Mutating an antibody Fv against a Pseudonocardia DUF302 protein

The surface this antibody covers is the end of a helix and the loop running out of it, on a DUF302 domain-containing protein from Pseudonocardia. A lysine and an arginine give the patch positive charge, with exposed backbone and a few nonpolar side chains around them. The start of another helix and an aspartate-bearing loop lie at its edges. All structures and outcomes here are model predictions, and none has been tested experimentally.

Target sequence: MNDVLITLSTDNFQQTVARLERELADRGLDVFARVDHAANAKTVGLRMPATLVLTFGSPLAGTPLMIDTPDLALDLPLRVLIRQTDHGVELVSTNPEALLERHGLAPASAAPLNGIKTIMSAAAGVRP

Starting Fv: VH: QVQLVESGGGVVQPGRSLRLSCAASGFISSFDEMHWVRQAPGKGLEWVALILIENDIKYYSDSVKGRFTISRDNSKNTLYLQLKSLRPDDTAVYYCVGLPDSSSDEDFDHWGQGTLVTVSS VL: DIQMTQSPSSLSASIGDRVTITCRASRHIGKFLNWYQHKPGRAPKLLIYEASKLQAGVPSRFSGSGSGTDFTFTISSLQPEDFATYYCQQMYLVPTAFGGGTKVDIK

Here is the predicted structure of the unmutated complex.
Amino acid sequence: MNDVLITLSTDNFQQTVARLERELADRGLDVFARVDHAANAKTVGLRMPATLVLTFGSPLAGTPLMIDTPDLALDLPLRVLIRQTDHGVELVSTNPEALLERHGLAPASAAPLNGIKTIMSAAAGVRP
Amino acid sequence: QVQLVESGGGVVQPGRSLRLSCAASGFISSFDEMHWVRQAPGKGLEWVALILIENDIKYYSDSVKGRFTISRDNSKNTLYLQLKSLRPDDTAVYYCVGLPDSSSDEDFDHWGQGTLVTVSS
Amino acid sequence: DIQMTQSPSSLSASIGDRVTITCRASRHIGKFLNWYQHKPGRAPKLLIYEASKLQAGVPSRFSGSGSGTDFTFTISSLQPEDFATYYCQQMYLVPTAFGGGTKVDIK
């Protein structure tokens, strides 16, 4: 089982970030944190490829999981990494099934978190 | 589309000061960072200083650190370089450079035409 | 600080020649390297950014390659307007130093 999910975007970095933010807003999901690693690198005189992490979620989905399994609070809410590579812009997230398995739970318990897969595909511009 | 125009160059004696200006035809707030680059007569290009537009963090080459100050005024769309304690080896053409946010724009940088500073007794 | 060693310092070439210029960084800089053309009395002109990406409006005879510490700039068929001095610049770590330049002259 892969620890992460990776999806290639059809668009550039800025367009991919904007689409992810729109998809989150349309689903009523709150963005709790933004970590712009490339901007942070500049503050110490370094450069790196565009790299942004958005932390988002819904307390309704996450709270019951953390009550049942308190250590999940280290890994929730889920995050999406958007990164520029030589081969395009990628979205990367924790695989919810792998996460729950690491906490001793059945992978099927990840069902409330599996919306991340749909969000990543939509943000990437990949819509069946 | 943004044009950068430097001014404030001239002939000065060693030990004196000058302030260079770089006026932008558009908003300097649209740049991620701005730089000064110089070229002494018969020499190569030398990076001098930069400023990060969002947070005003500044960096300098060792050759000018402590003597030069980069700054900007967003309301005047102007970048500045204050040159203090000038030496003959500061004689150069000084270029202003703007680096916009790169990923959606085909232009990586914008350069001014340069302004000449001559330091001689 | 990162030192940029550019070679050769000068070269002579004829119209139609293939010209190759190299830059070596003293430390790994990924692909954060630019190439510039500079003619007397004009501002430097960016040709290549991120080691291999062609700036808009730059002819396809210009190319760049490399990553890490070793970088190559090539003009596939030299034109009369290409006689100039060429510079690399590392964009990875401040100070974002330039190479020493390569003057391309008529043979």

Numbering is sequential along each chain, so it won't match standard antibody schemes. At the start, VH E33 forms salt bridges with target K42 and R47, and VH D32 also pairs with K42. VH L52, I57 and Y59 cover target K42, T43 and G45, while VH D101 and S103 hydrogen bond to target Q14. VL F32, Y92, L93 and V94 line the target loop from G45 to P49, and VL K31 pairs with target D86. Each trial is built on the best design so far, the incumbent, and compared with it.

Trial 1 is VL G30→Y/L93→Q/T96→G, and its predicted effect on binding is an improvement. Neither VL 30 nor VL 96 makes a lasting contact with the target before or after, and Q93 in CDR-L3 rests against target L46 as the leucine did. The new contact is elsewhere, a hydrogen bond from VH D105 to target N12. The loops may be settling differently, but no single mutation can take the credit. All three are carried forward.

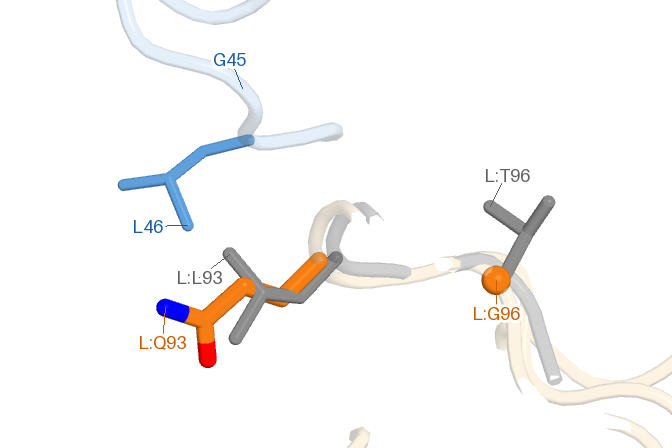
VL L93→Q and T96→G near target G45 and L46, with old side chains gray, new ones orange and target residues blue, as in all the close-ups. Here and below, any dashes link polar atoms that lie close in one sampled model; the discussion ignores those that don't recur across predictions.

Trial 2 is VH N55→S/S102→Y with VL K31→S, and modelled binding moves neither up nor down. VH 55 loses a glancing contact with target T43. VH 102, which only brushed target K42, now lays a ring against F13, while VL 31 gives up its salt bridge to target D86. Gains and losses may cancel, or each may matter little. The incumbent stays.

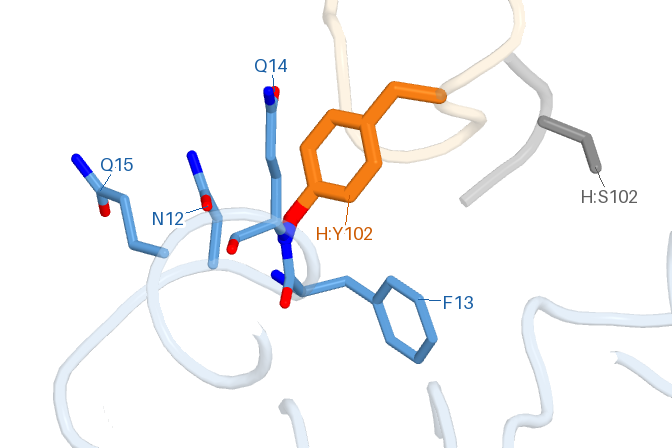
VH S102→Y beside target N12, F13, Q14 and Q15, with the old binder laid onto the new pose.

In trial 3 the binder takes on VH P100→R with VL V94→M, and its engagement with the target will likely be enhanced. The methionine in CDR-L3 keeps valine's backbone hydrogen bond and packing with target G45, and also reaches K42 and R47. A flexible nonpolar chain is a sensible partner for the hydrocarbon stems of lysine and arginine. VH 100 has no persistent target contact as either residue, though replacing a proline could reshape CDR-H3, and VH D32 loses its salt bridge to target K42. This trial can't separate the two mutations, and both join the incumbent.

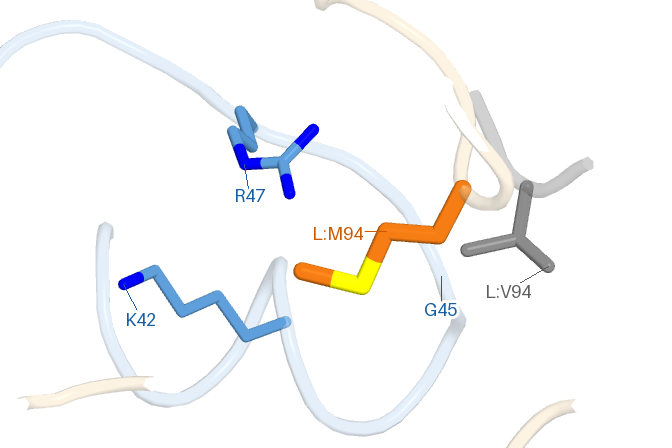
VL V94→M with target K42, G45 and R47.

Trial 4 is VH E33→S/Y59→F, and the prediction suggests poorer binding. E33 in CDR-H1 paired with both target K42 and R47, and serine reaches neither. Y59 in CDR-H2 hydrogen bonded to the target backbone at K42, T43 and G45. Phenylalanine has no hydroxyl to do that and simply sits against V44 and G45. VL M94 also loses touch with target K42 and R47, and VL M91 loses its backbone hydrogen bond to R47. Either mutation could account for the drop, and neither is kept.

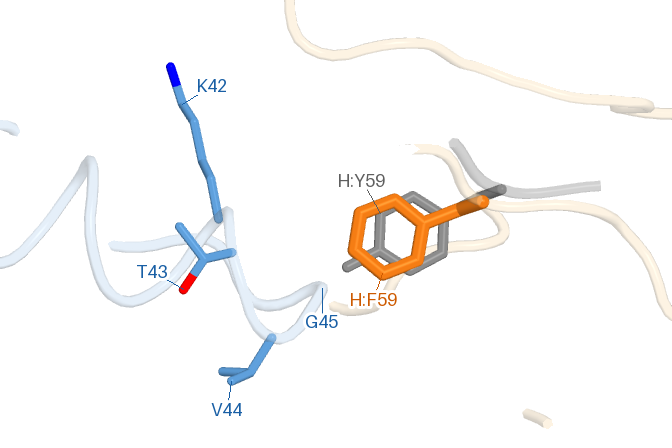
VH Y59→F with target K42, T43, V44 and G45.

Trial 5, VH I53→M, comes out neutral for predicted binding. The position is in CDR-H2, right beside L52, but neither side chain holds a contact with the target. One nonpolar residue replaces another away from the contact surface, and the incumbent keeps isoleucine.

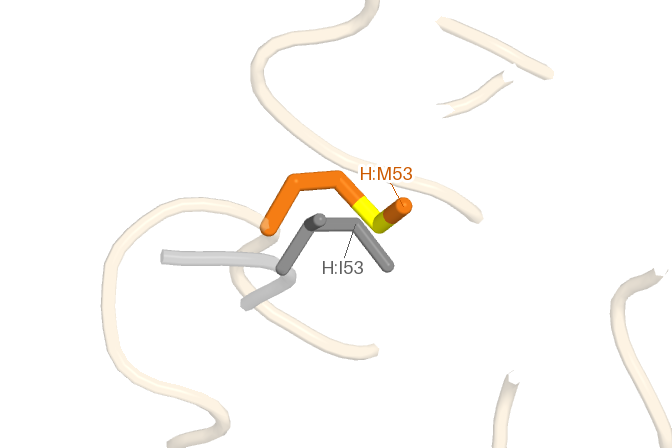
VH I53→M, with no target residue close enough to be drawn.

Trial 6 puts VL S52→N in the binder, which is likely on par with the incumbent. Both residues are small and polar, and neither engages the target from this spot in CDR-L2, so there is little reason for anything to change. Serine stays.

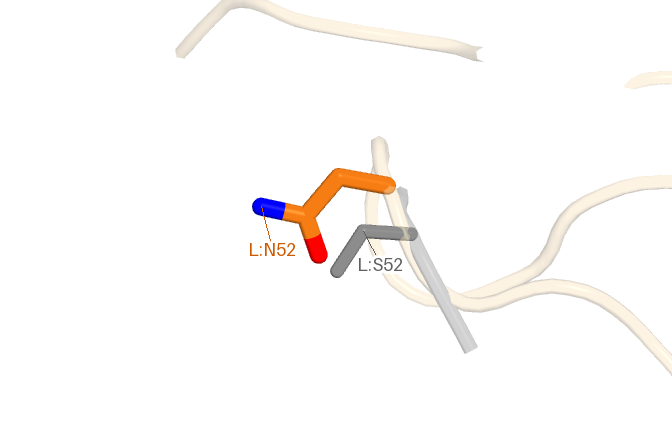
VL S52→N, with no target residue near enough to show.

For trial 7, VH S104→I, the predicted effect on binding is neutral. The serine in CDR-H3 only grazes target N12 and Q14. Isoleucine settles against Q14, and neighboring VH S103 picks up contact with target Q84. Extra nonpolar contact on this polar edge apparently buys little, and the mutation is dropped.

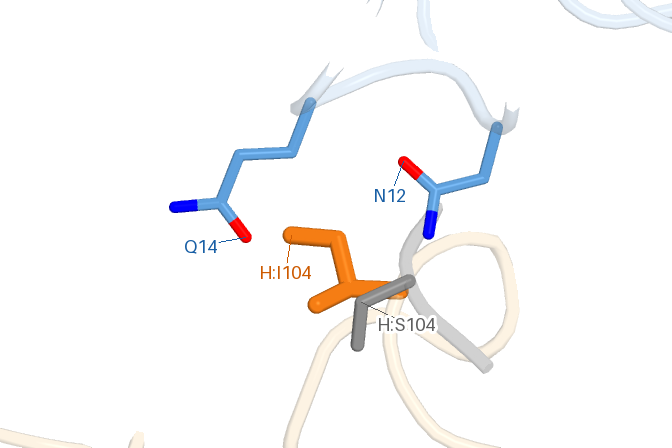
VH S104→I with target N12 and Q14.

In trial 8, VL K31→F, modelled binding neither rises nor falls. This CDR-L1 position trades its salt bridge with target D86 for ring contact with P49. Aromatics do suit proline, so it could be an even exchange. But trial 2 also removed the lysine without a net cost, which suggests that this salt bridge is dispensable. The incumbent keeps K31.

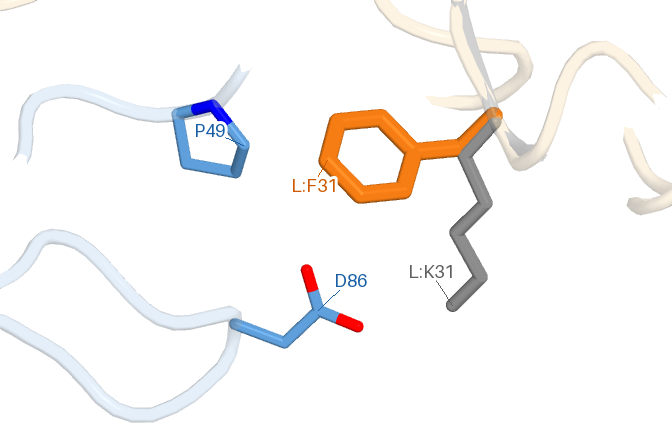
VL K31→F with target P49 and D86.

With VL P95→K in trial 9, engagement with the target is expected to be enhanced. Neither residue makes a stable target contact. What changes is the packing on target L46, which passes from VL Q93 to VL M94. My inference is that removing proline's backbone constraint lets CDR-L3 seat itself better, and nothing in the contacts points to a role for the new charge. K95 is carried forward.

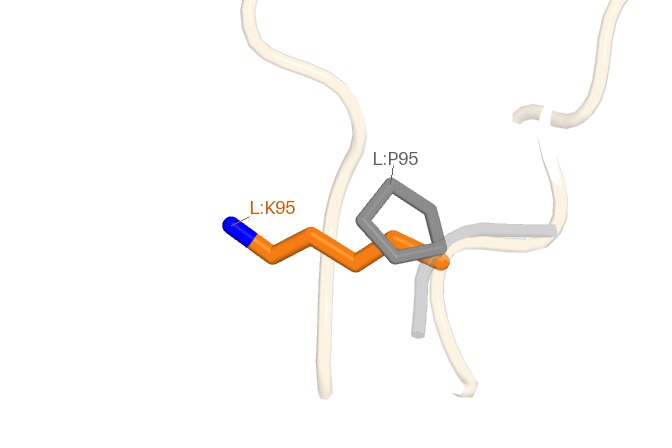
VL P95→K, with no target residue within drawing range.

Trial 10 is the reversion VL M94→V, and the model suggests unchanged binding. Valine keeps the backbone hydrogen bond to target G45 and the packing on G45 and R47, but loses K42 and L46. Meanwhile VH E33 packs against target K42. So methionine's extra reach isn't needed in this background, which is a reason not to hand it all the credit for trial 3. M94 stays.

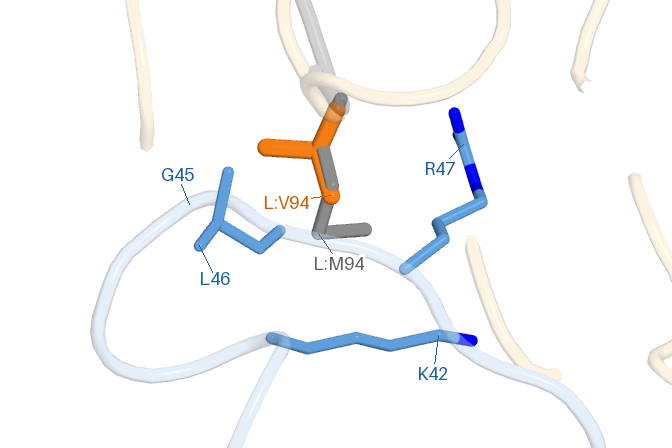
VL M94→V with target K42, G45, L46 and R47.

Trial 11, VH L52→E with VL F32→L/M94→Y, is predicted to be strongly destabilizing for binding. VH E52 makes a new salt bridge to target K42, but VH E33 loses its own, so the lysine only changes partners. VL L32 just skims target R47, where the phenylalanine covered M48 and P49. VL Y94 keeps methionine's contacts except for target L46. VH I57 and Y59 both let go of target T43, and new contacts from VH S103 to target F13 and VL K53 to target D86 evidently don't compensate. The blame can't be assigned to one mutation, and all three are discarded.

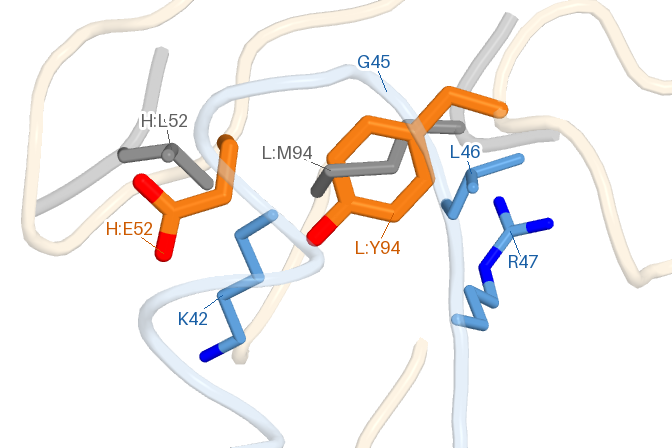
VL M94→Y and VH L52→E with target K42, G45, L46 and R47.

Trial 12 puts VL M94→S in the binder, giving what is likely a far poorer binder than the incumbent. Serine retains the contacts with target G45 and adds a backbone hydrogen bond to R47, but the packing on K42, L46 and R47 is gone. VH S103 and D105 gain contact with target F13 and N12, respectively. Since valine was tolerated, the likely requirement is enough nonpolar bulk to fill the space beside target G45 and R47. M94 stays.

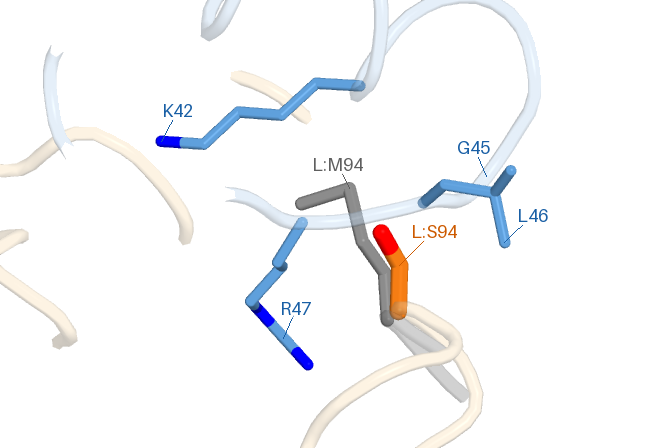
VL M94→S with target K42, G45, L46 and R47.

For trial 13, VH D105→H, the predicted effect on binding is an improvement. The aspartate has no lasting target contact in the incumbent, and histidine only brushes Q14. The larger change is at VH S103, which now packs on target F13, makes a backbone-to-backbone hydrogen bond with it, and hydrogen bonds to Q84. The benefit is probably indirect, through the way CDR-H3 lies on the target. H105 joins the incumbent.

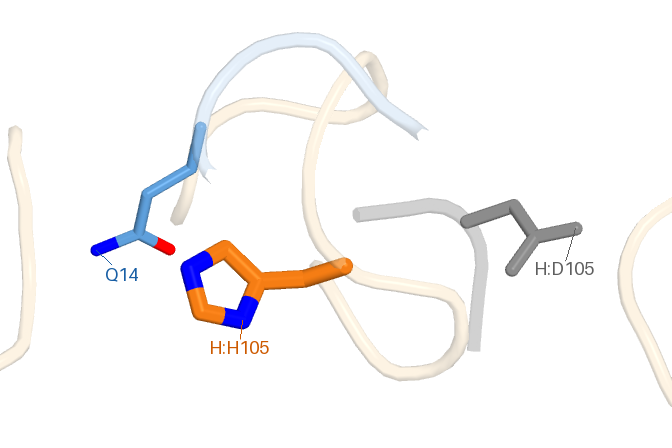
VH D105→H near target Q14, with the old binder laid onto the new pose.

In trial 14, VH L52→F, modelled binding moves sharply downward. Both side chains lie against target K42 from CDR-H2, and the only contact lost is between VL M94 and target L46. That hardly explains so large a fall. One possibility is that the space beside K42 fits leucine closely and a rigid ring crowds it. Leucine stays.

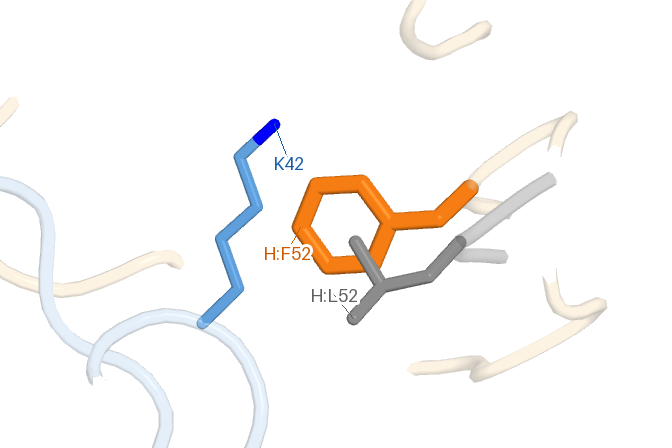
VH L52→F against target K42.

If the binder takes on VH S103→I, as in trial 15, its engagement will likely be impaired. Serine packs and hydrogen bonds with both target F13 and Q84, whereas isoleucine touches only N12. VH S104 also loses its hydrogen bonds to target N12 and Q14 and its packing on Q14, although VH D101 gains a salt bridge to target K42. A branched side chain with no hydroxyl seems to dislodge the tip of CDR-H3. The mutation is dropped.

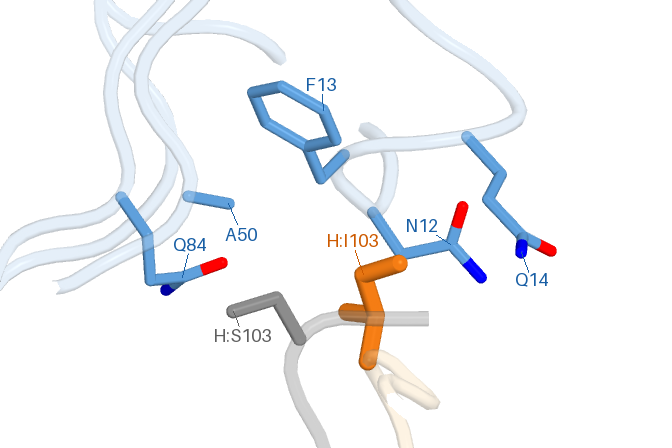
VH S103→I with target N12, F13, Q14, A50 and Q84.

The best design is therefore the one from trial 13, carrying VH P100→R/D105→H and VL G30→Y/L93→Q/V94→M/P95→K/T96→G. It is predicted to bind far better than the starting Fv, and its modelled interface is a confident one.

Final Fv: VH: QVQLVESGGGVVQPGRSLRLSCAASGFISSFDEMHWVRQAPGKGLEWVALILIENDIKYYSDSVKGRFTISRDNSKNTLYLQLKSLRPDDTAVYYCVGLRDSSSHEDFDHWGQGTLVTVSS VL: DIQMTQSPSSLSASIGDRVTITCRASRHIYKFLNWYQHKPGRAPKLLIYEASKLQAGVPSRFSGSGSGTDFTFTISSLQPEDFATYYCQQMYQMKGAFGGGTKVDIK

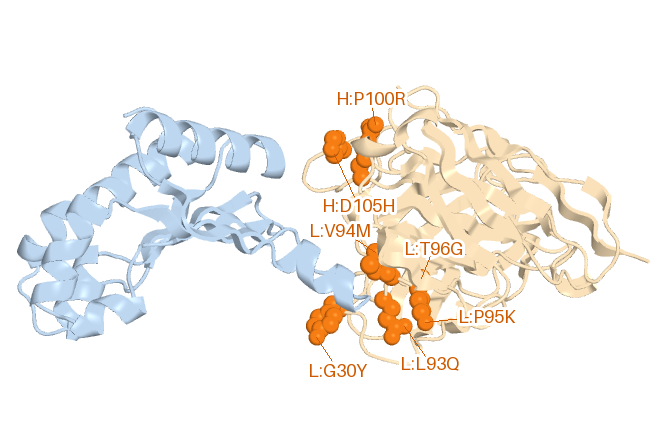
The whole final complex, with the target pale blue, the binder pale orange and side chains that differ from the start as orange spheres.

For this target, the predictions favor a close fit around target K42 through R47. Keep an acid at VH 33 for K42 and R47 and a tyrosine at VH 59 for the exposed backbone, bearing in mind that these were only changed together. Favor leucine at VH 52, and methionine or valine at VL 94. VL M91, Y92 and M94 hydrogen bond through their backbones to target G45 and R47, and VL F32 covers target M48 and P49, though it was never changed alone. At target F13 and Q84, the predictions prefer a small polar serine at VH 103.

Lysine at VL 95 and histidine at VH 105 are favored too, apparently for how they position their neighbors, while VL 31 tolerates quite different side chains. Avoid phenylalanine at VH 52, serine at VL 94 and isoleucine at VH 103, and don't count on a new salt bridge or extra contact at the edge to raise predicted affinity.